# Designing a nanobody against a Wolfebacteria pyridoxamine 5'-phosphate oxidase N-terminal domain-containing protein

Target sequence: MNLTEKQKELLNRRKVVALATASKDADPQVTFVEINLVEDDDLVFTDNQMTTARNNILENGKVVLMAFEQDYGYCLKLFGTAQYHTGGERFEYVKHLADNEGFSPRAAVVITIEHVIEFS

Starting nanobody, numbered sequentially like the target: QVQLVESGGGLVQPGGSLRLSCVDSRSSFGLYYRNWYRQAPGKERELVAALKPSGETAYADSVKGRFTISRDNAKNTVYLQMRDLKPEDTAVYYCNLREVNSGPSGPWGQGTQVTVSS

Structure prediction before any mutation:
Amino acid sequence: MNLTEKQKELLNRRKVVALATASKDADPQVTFVEINLVEDDDLVFTDNQMTTARNNILENGKVVLMAFEQDYGYCLKLFGTAQYHTGGERFEYVKHLADNEGFSPRAAVVITIEHVIEFS
Amino acid sequence: QVQLVESGGGLVQPGGSLRLSCVDSRSSFGLYYRNWYRQAPGKERELVAALKPSGETAYADSVKGRFTISRDNAKNTVYLQMRDLKPEDTAVYYCNLREVNSGPSGPWGQGTQVTVSS
Repeated sequence: MNLTEKQKELLNRRKVVALATASKDADPQVTFVEINLVEDDDLVFTDNQMTTARNNILENGKVVLMAFEQDYGYCLKLFGTAQYHTGGERFEYVKHLADNEGFSPRAAVVITIEHVIEFS
Repeated sequence: QVQLVESGGGLVQPGGSLRLSCVDSRSSFGLYYRNWYRQAPGKERELVAALKPSGETAYADSVKGRFTISRDNAKNTVYLQMRDLKPEDTAVYYCNLREVNSGPSGPWGQGTQVTVSS
């Protein structure tokens, strides 16, 4: 599913977003992540030090991201499937980001977007 | 004119502690990395501690377990808590704000001198 230009613009501006994951037993987890790349149909962030979210992603991959304007006048919920990459192009990309200077990335997390809810 | 102001340095004995402060007059906490660097005489400036907008932290191997970076958003201040100081920690310490997807930018401040000697 392709993101609109308006949706991509918000995601590029609101880099730090909430990531929701759950175990297969529906134990929920929410944490903040930093979006490193916005493409037409996927997003990328880095796993440097994730714990429960990493375990949930490896177990079932179901995720929700939430981003919003500072005034809450435009909000997105993004539903997708996360893939955990410890090698390949996306991993090499995050390893060499200036945003990761001083960090030791373990993986690139790639979210394939399945559907989006907008509200304002 | 925006300016970063480092403070809290001084002369301390080995094993001592200091807390460095960096006051930033800007209020853009979500979009900037807040990093501490240091430079000893005749050496290159090195990254000591990094704080991502997400809250993640990283440290140089030489200071892990002894230094802690933190921030106080209400005061626009970033801190470097240094414990168990060693003579090799002697340097001028600098803070720098870095925008997402770029290297260190803007002019470096004067820094704050930390001297660890017996």

All structures and changes in binding described here are computational predictions, not experimental observations.

## L31E and A58D

With L31E in CDR1 and A58D in CDR2, the design ranks far worse than the starting nanobody. Binder L31 only grazes target R13, while binder A58 rests against target G102 and F103. The variant has no reliable pose to inspect. A carboxylate beside that phenyl ring could be costly, but either edit may be responsible.

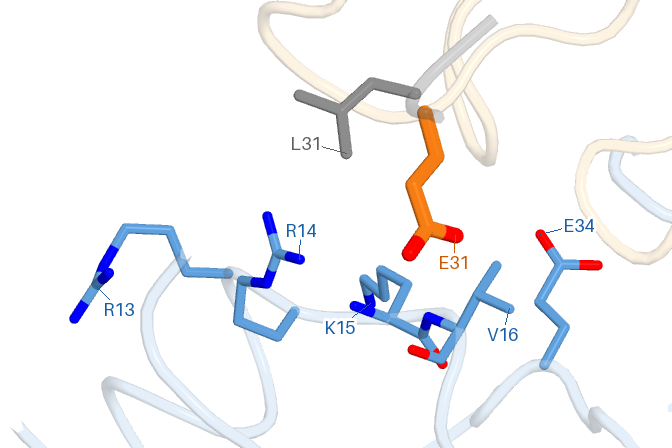
L31E near target R13, K15 and V16, with the variant laid onto the earlier pose; old side chains are gray, new ones orange and target residues blue. Only one of the repeated predictions is pictured each time, with dashes for its possible hydrogen bonds; the text follows the consensus of the predictions, so the two can differ.

## Y33K and N101G

Pairing Y33K in CDR1 with N101G in CDR3 gives a much higher predicted affinity, and this design becomes the incumbent. The tyrosine hydrogen-bonds to target E34 and the backbone of target D99. The lysine gives up E34 but reaches the backbones of target A98, D99 and E101, plausibly because its flexible amine suits a cluster of carbonyls. Binder G101 keeps the asparagine's backbone hydrogen bond to target D99, and binder V100 now packs against target E34. This comparison cannot divide the credit.

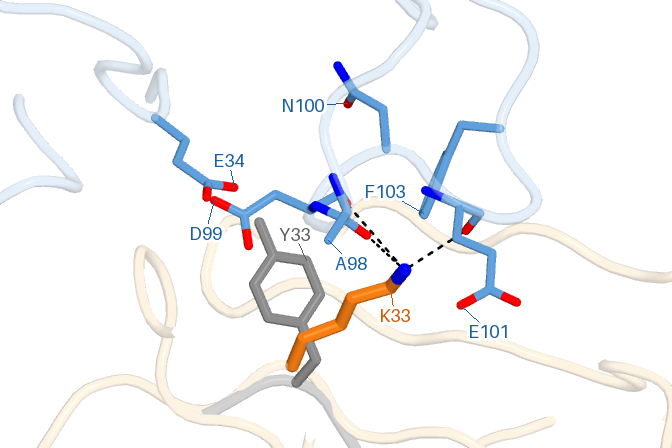
Y33K beside target E34, A98, D99 and E101.

## K52N

K52N, in CDR2, ranks worse than the incumbent. The lysine forms a salt bridge with target E34, hydrogen-bonds to target N100 and the D99 backbone, and lies against target F103. The shorter, neutral asparagine only packs against E34 and F103. Binder K33 picks up a salt bridge to E34, apparently too little to replace the lost network.

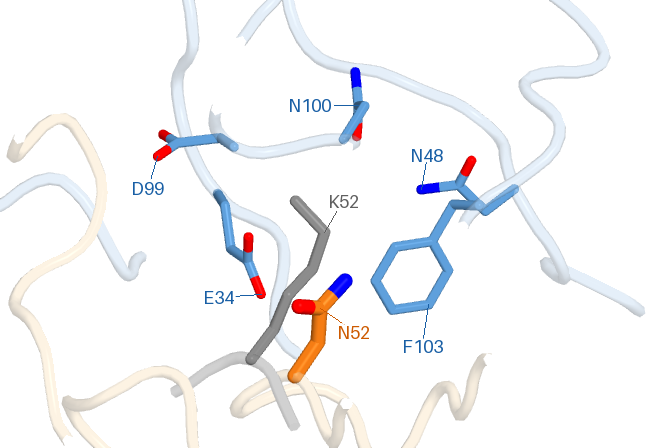
K52N with target E34, D99, N100 and F103.

## K52R

The conservative K52R is also expected to hurt. Arginine retains the salt bridge and hydrogen bonds, so its own contacts do not explain the drop. Nearby, binder E56 loses target F103, binder L31 loses target V16, and binder R98 switches its salt bridge from target D99 to E101. I infer that this site needs lysine's shape as well as its charge.

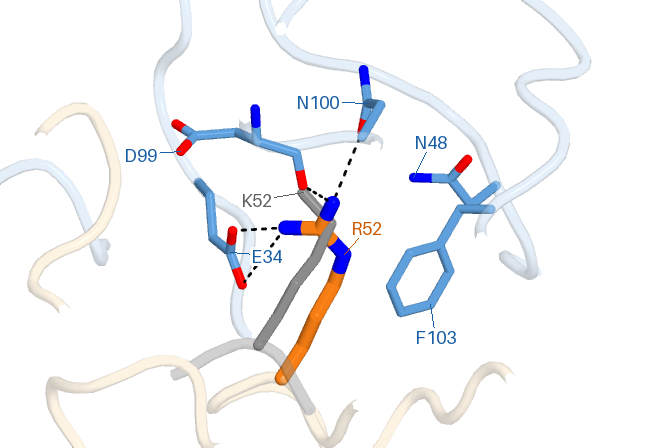
K52R with target E34, D99, N100 and F103.

## K33V

With K33V, the modelled interface deteriorates sharply. Valine is short and has no side-chain donor, so the hydrogen bonds to the target A98, D99 and E101 backbones disappear, and it keeps no stable contact. Reach and polarity both seem to matter here.

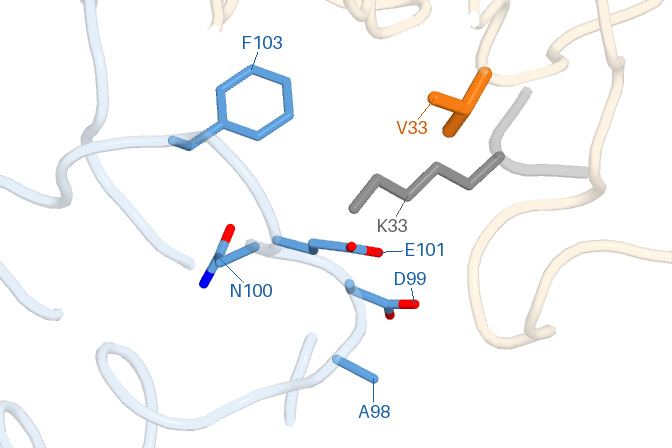
K33V facing target A98, D99 and E101.

## G101A

G101A lowers the predicted affinity. The glycine's backbone hydrogen bond to target D99 is lost, and the alanine merely brushes target K15. Even a methyl group may alter how CDR3 settles against the target.

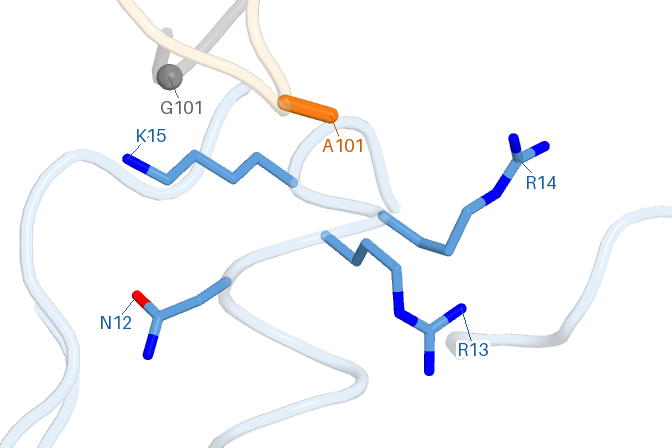
G101A near target R13 and K15, with the old binder laid onto the new pose.

## T57H

T57H, in CDR2, ranks about level with the incumbent and is not kept. Both residues hydrogen-bond to target Q49 through their own backbone, which probably explains the tolerance. Binder R98 loses its salt bridge to target D99 at no evident cost.

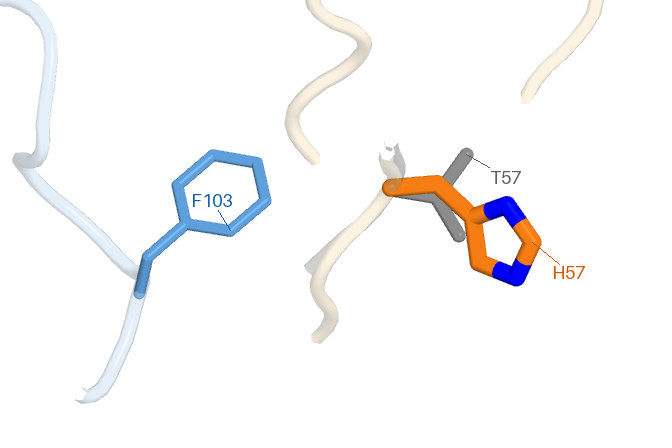
T57H near target F103.

## S54T

S54T, also in CDR2, is superior by the score and joins Y33K and N101G in the incumbent. Serine hardly reaches target V16, whereas threonine packs against target V16, F32, V33 and E34. The added methyl group likely fills a small space on these strands while the hydroxyl is preserved.

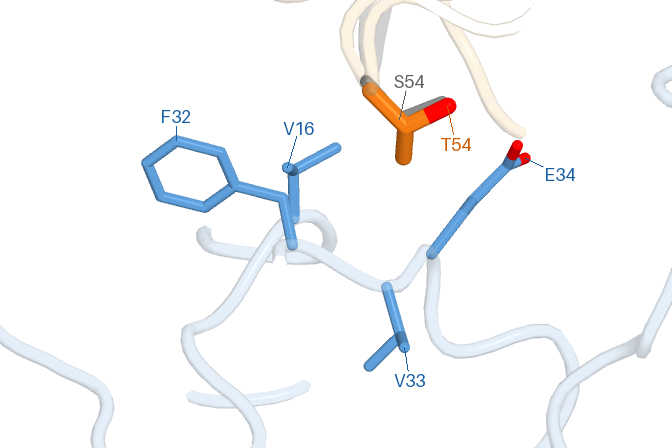
S54T against target V16, F32, V33 and E34.

## F29S and G103P

Together, F29S in CDR1 and G103P in CDR3 leave predicted affinity essentially unchanged, so the incumbent stays. Binder F29 just skims target Q70, and the serine has no lasting contact. Binder position 103 has none as either glycine or proline. Both appear peripheral.

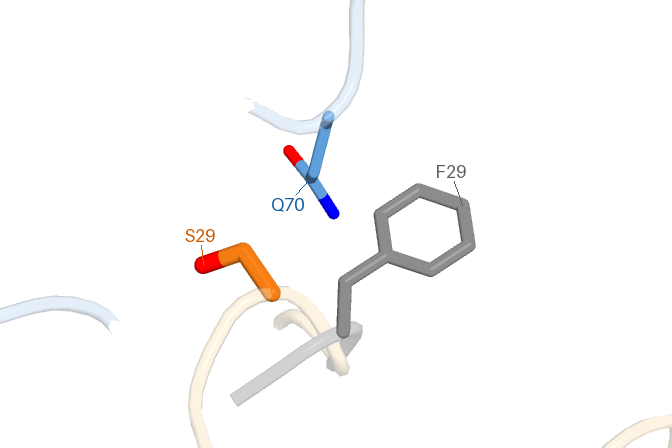
F29S near target Q70.

## F29S

F29S alone also ranks about the same and is left behind. Serine, like phenylalanine, only brushes target Q70, so the ring seems to add little. Binder K33 loses its contacts with target D99, and binder R98 its hydrogen bond to target A98, a caution against reading too much into any one modelled contact.

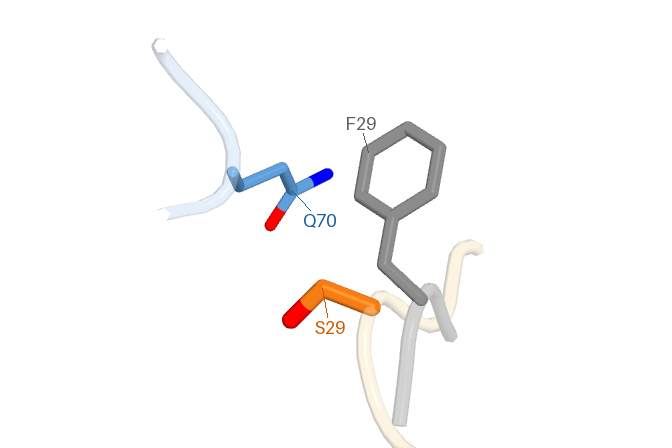
F29S on its own, beside target Q70.

## T54Y and V100E

The design carrying T54Y and the CDR3 edit V100E is far inferior by the score. The tyrosine still packs on target V16, F32 and E34 but loses V33. Binder V100 lies against target K15 and E34; glutamate there gains a salt bridge to K15 and a hydrogen bond to target N36, but sits close to the carboxylates of target E34 and D99. Repulsion may outweigh those gains, or the ring may be too bulky; the edits are not separated.

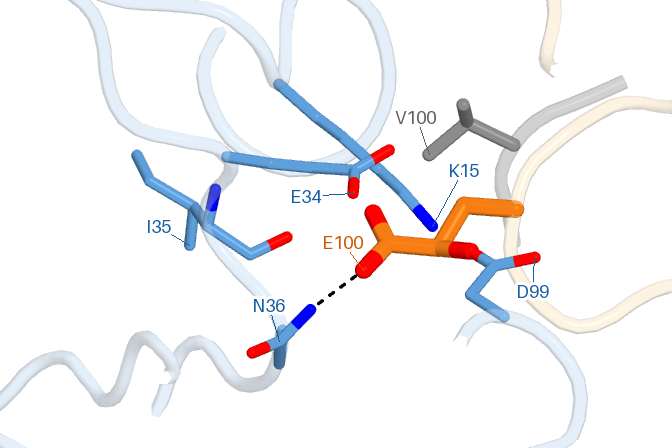
V100E among target K15, E34, N36 and D99.

## K33Y

Restoring the original tyrosine with K33Y is expected to hurt. It hydrogen-bonds to target E34 and D99 but lacks lysine's bond to the target E101 backbone. Binder G101 also loses its bond to target D99, and binder V100 its packing on target E34. This single reversion supports a contribution from lysine to the earlier paired gain.

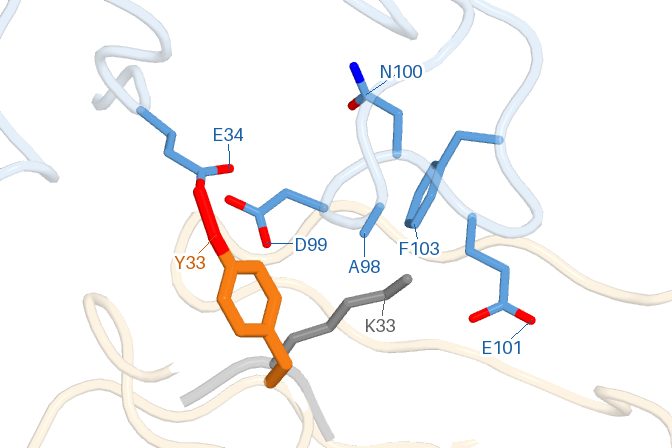
K33Y with target E34, D99 and E101.

## G103P

G103P alone makes no appreciable difference to the ranking and is not adopted. Neither residue holds a contact with the target, and the loop appears to tolerate proline's constraint.

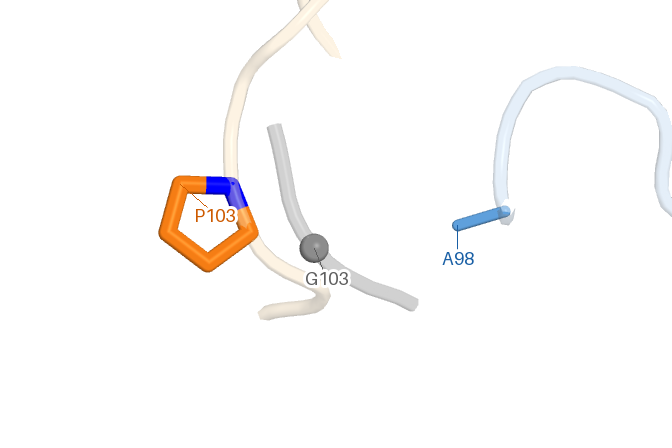
G103P near target A98.

## E56M and G101N

The modelled interface deteriorates when the CDR2 edit E56M is combined with G101N. Methionine keeps the glutamate's packing on target Q49 and F103 and adds target N48. Asparagine retains the backbone bond to target D99, hydrogen-bonds to the target I35 backbone and touches target N36. Binder T54 loses target E34, but otherwise the contacts offer little explanation, and neither edit can be singled out.

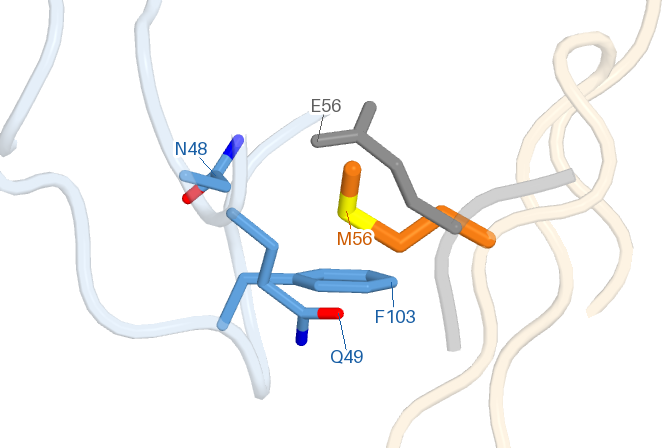
E56M beside target N48, Q49 and F103.

## G103D

With G103D, predicted affinity holds roughly steady, and the incumbent stands. Aspartate, like glycine and proline, makes no persistent contact, so its charge presumably lies clear of the target's acidic residues.

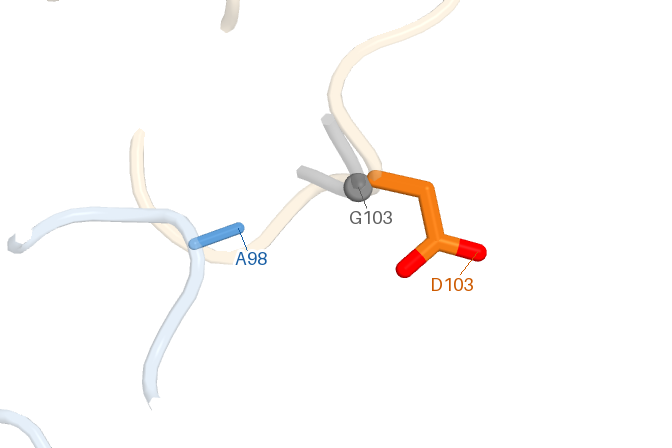
G103D near target A98.

## A58Y

A58Y ranks worse. Alanine packs against target F103, and tyrosine touches both F103 and target G102. The contacts show no loss to account for this, though a small side chain may let CDR2 sit more comfortably against the target loop.

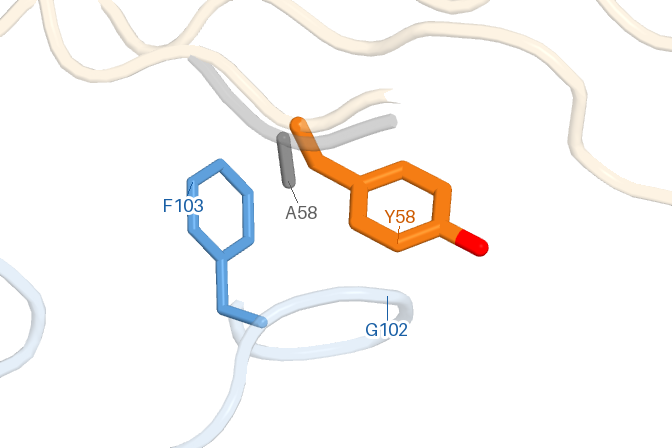
A58Y against target G102 and F103.

## G101S and S102Y

Predicted affinity is lower with G101S and S102Y, both in CDR3. Binder G101's backbone bond to target D99 disappears, as does binder S102's faint contact with target A98 and D99, and neither replacement engages the target steadily. Binder V100 also loses target E34. The result echoes G101A, although the tyrosine may share the blame.

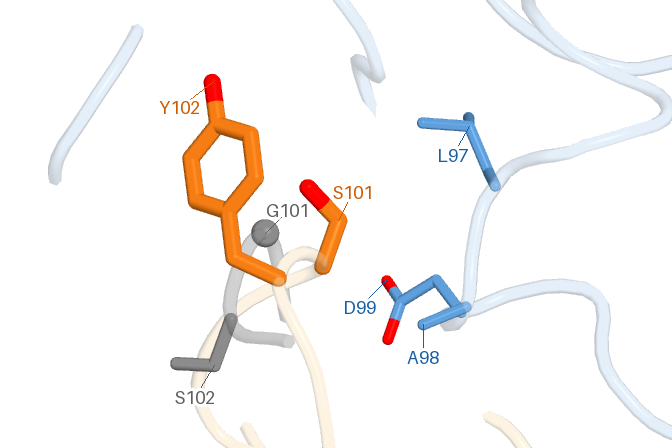
G101S and S102Y near target A98 and D99, with the old binder laid onto the new pose.

## R98P

R98P, in CDR3, is about even by the score and is not kept. Proline loses the arginine's hydrogen bond to the target A98 backbone, but binder K33 takes up a bond to that backbone, which may compensate.

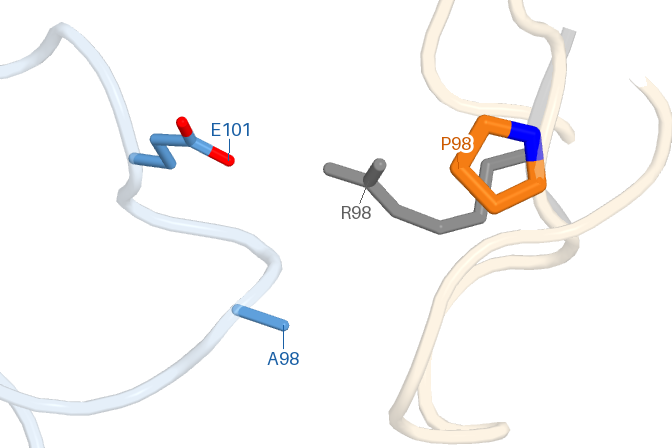
R98P near target A98 and E101.

## What the predictions favor

The best design overall carries Y33K, S54T and N101G. It ranks far better than the start, with a confidently predicted interface.

Final sequence: QVQLVESGGGLVQPGGSLRLSCVDSRSSFGLYKRNWYRQAPGKERELVAALKPTGETAYADSVKGRFTISRDNAKNTVYLQMRDLKPEDTAVYYCNLREVGSGPSGPWGQGTQVTVSS

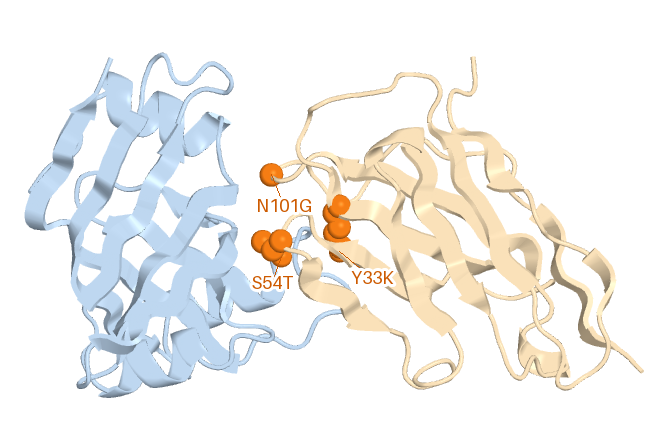
The final complex, with the target pale blue, the binder pale orange and side chains that differ from the start as orange spheres.

The predictions favor long, slender, positively charged donors facing target E34 and the loop from A98 to F103. Binder K33 addresses the loop's backbone, while binder K52 links target E34, D99 and N100. Valine and tyrosine fare worse at 33, as do asparagine and even arginine at 52.

Around these lysines, compact side chains are preferred: threonine at binder 54 against target V16 and F32 to E34, alanine at binder 58 against target F103, and glycine at binder 101, whose backbone bonds to target D99. Binder positions 29, 57, 98 and 103 tolerate the substitutions tried.

The models argue against a large ring at binder 58 and against adding a side chain at 101. Bulk at 54 and acidic residues at 31, 58 or 100 are also suspect, though each is tested only in a pair. Extra contacts alone do not promise higher predicted affinity.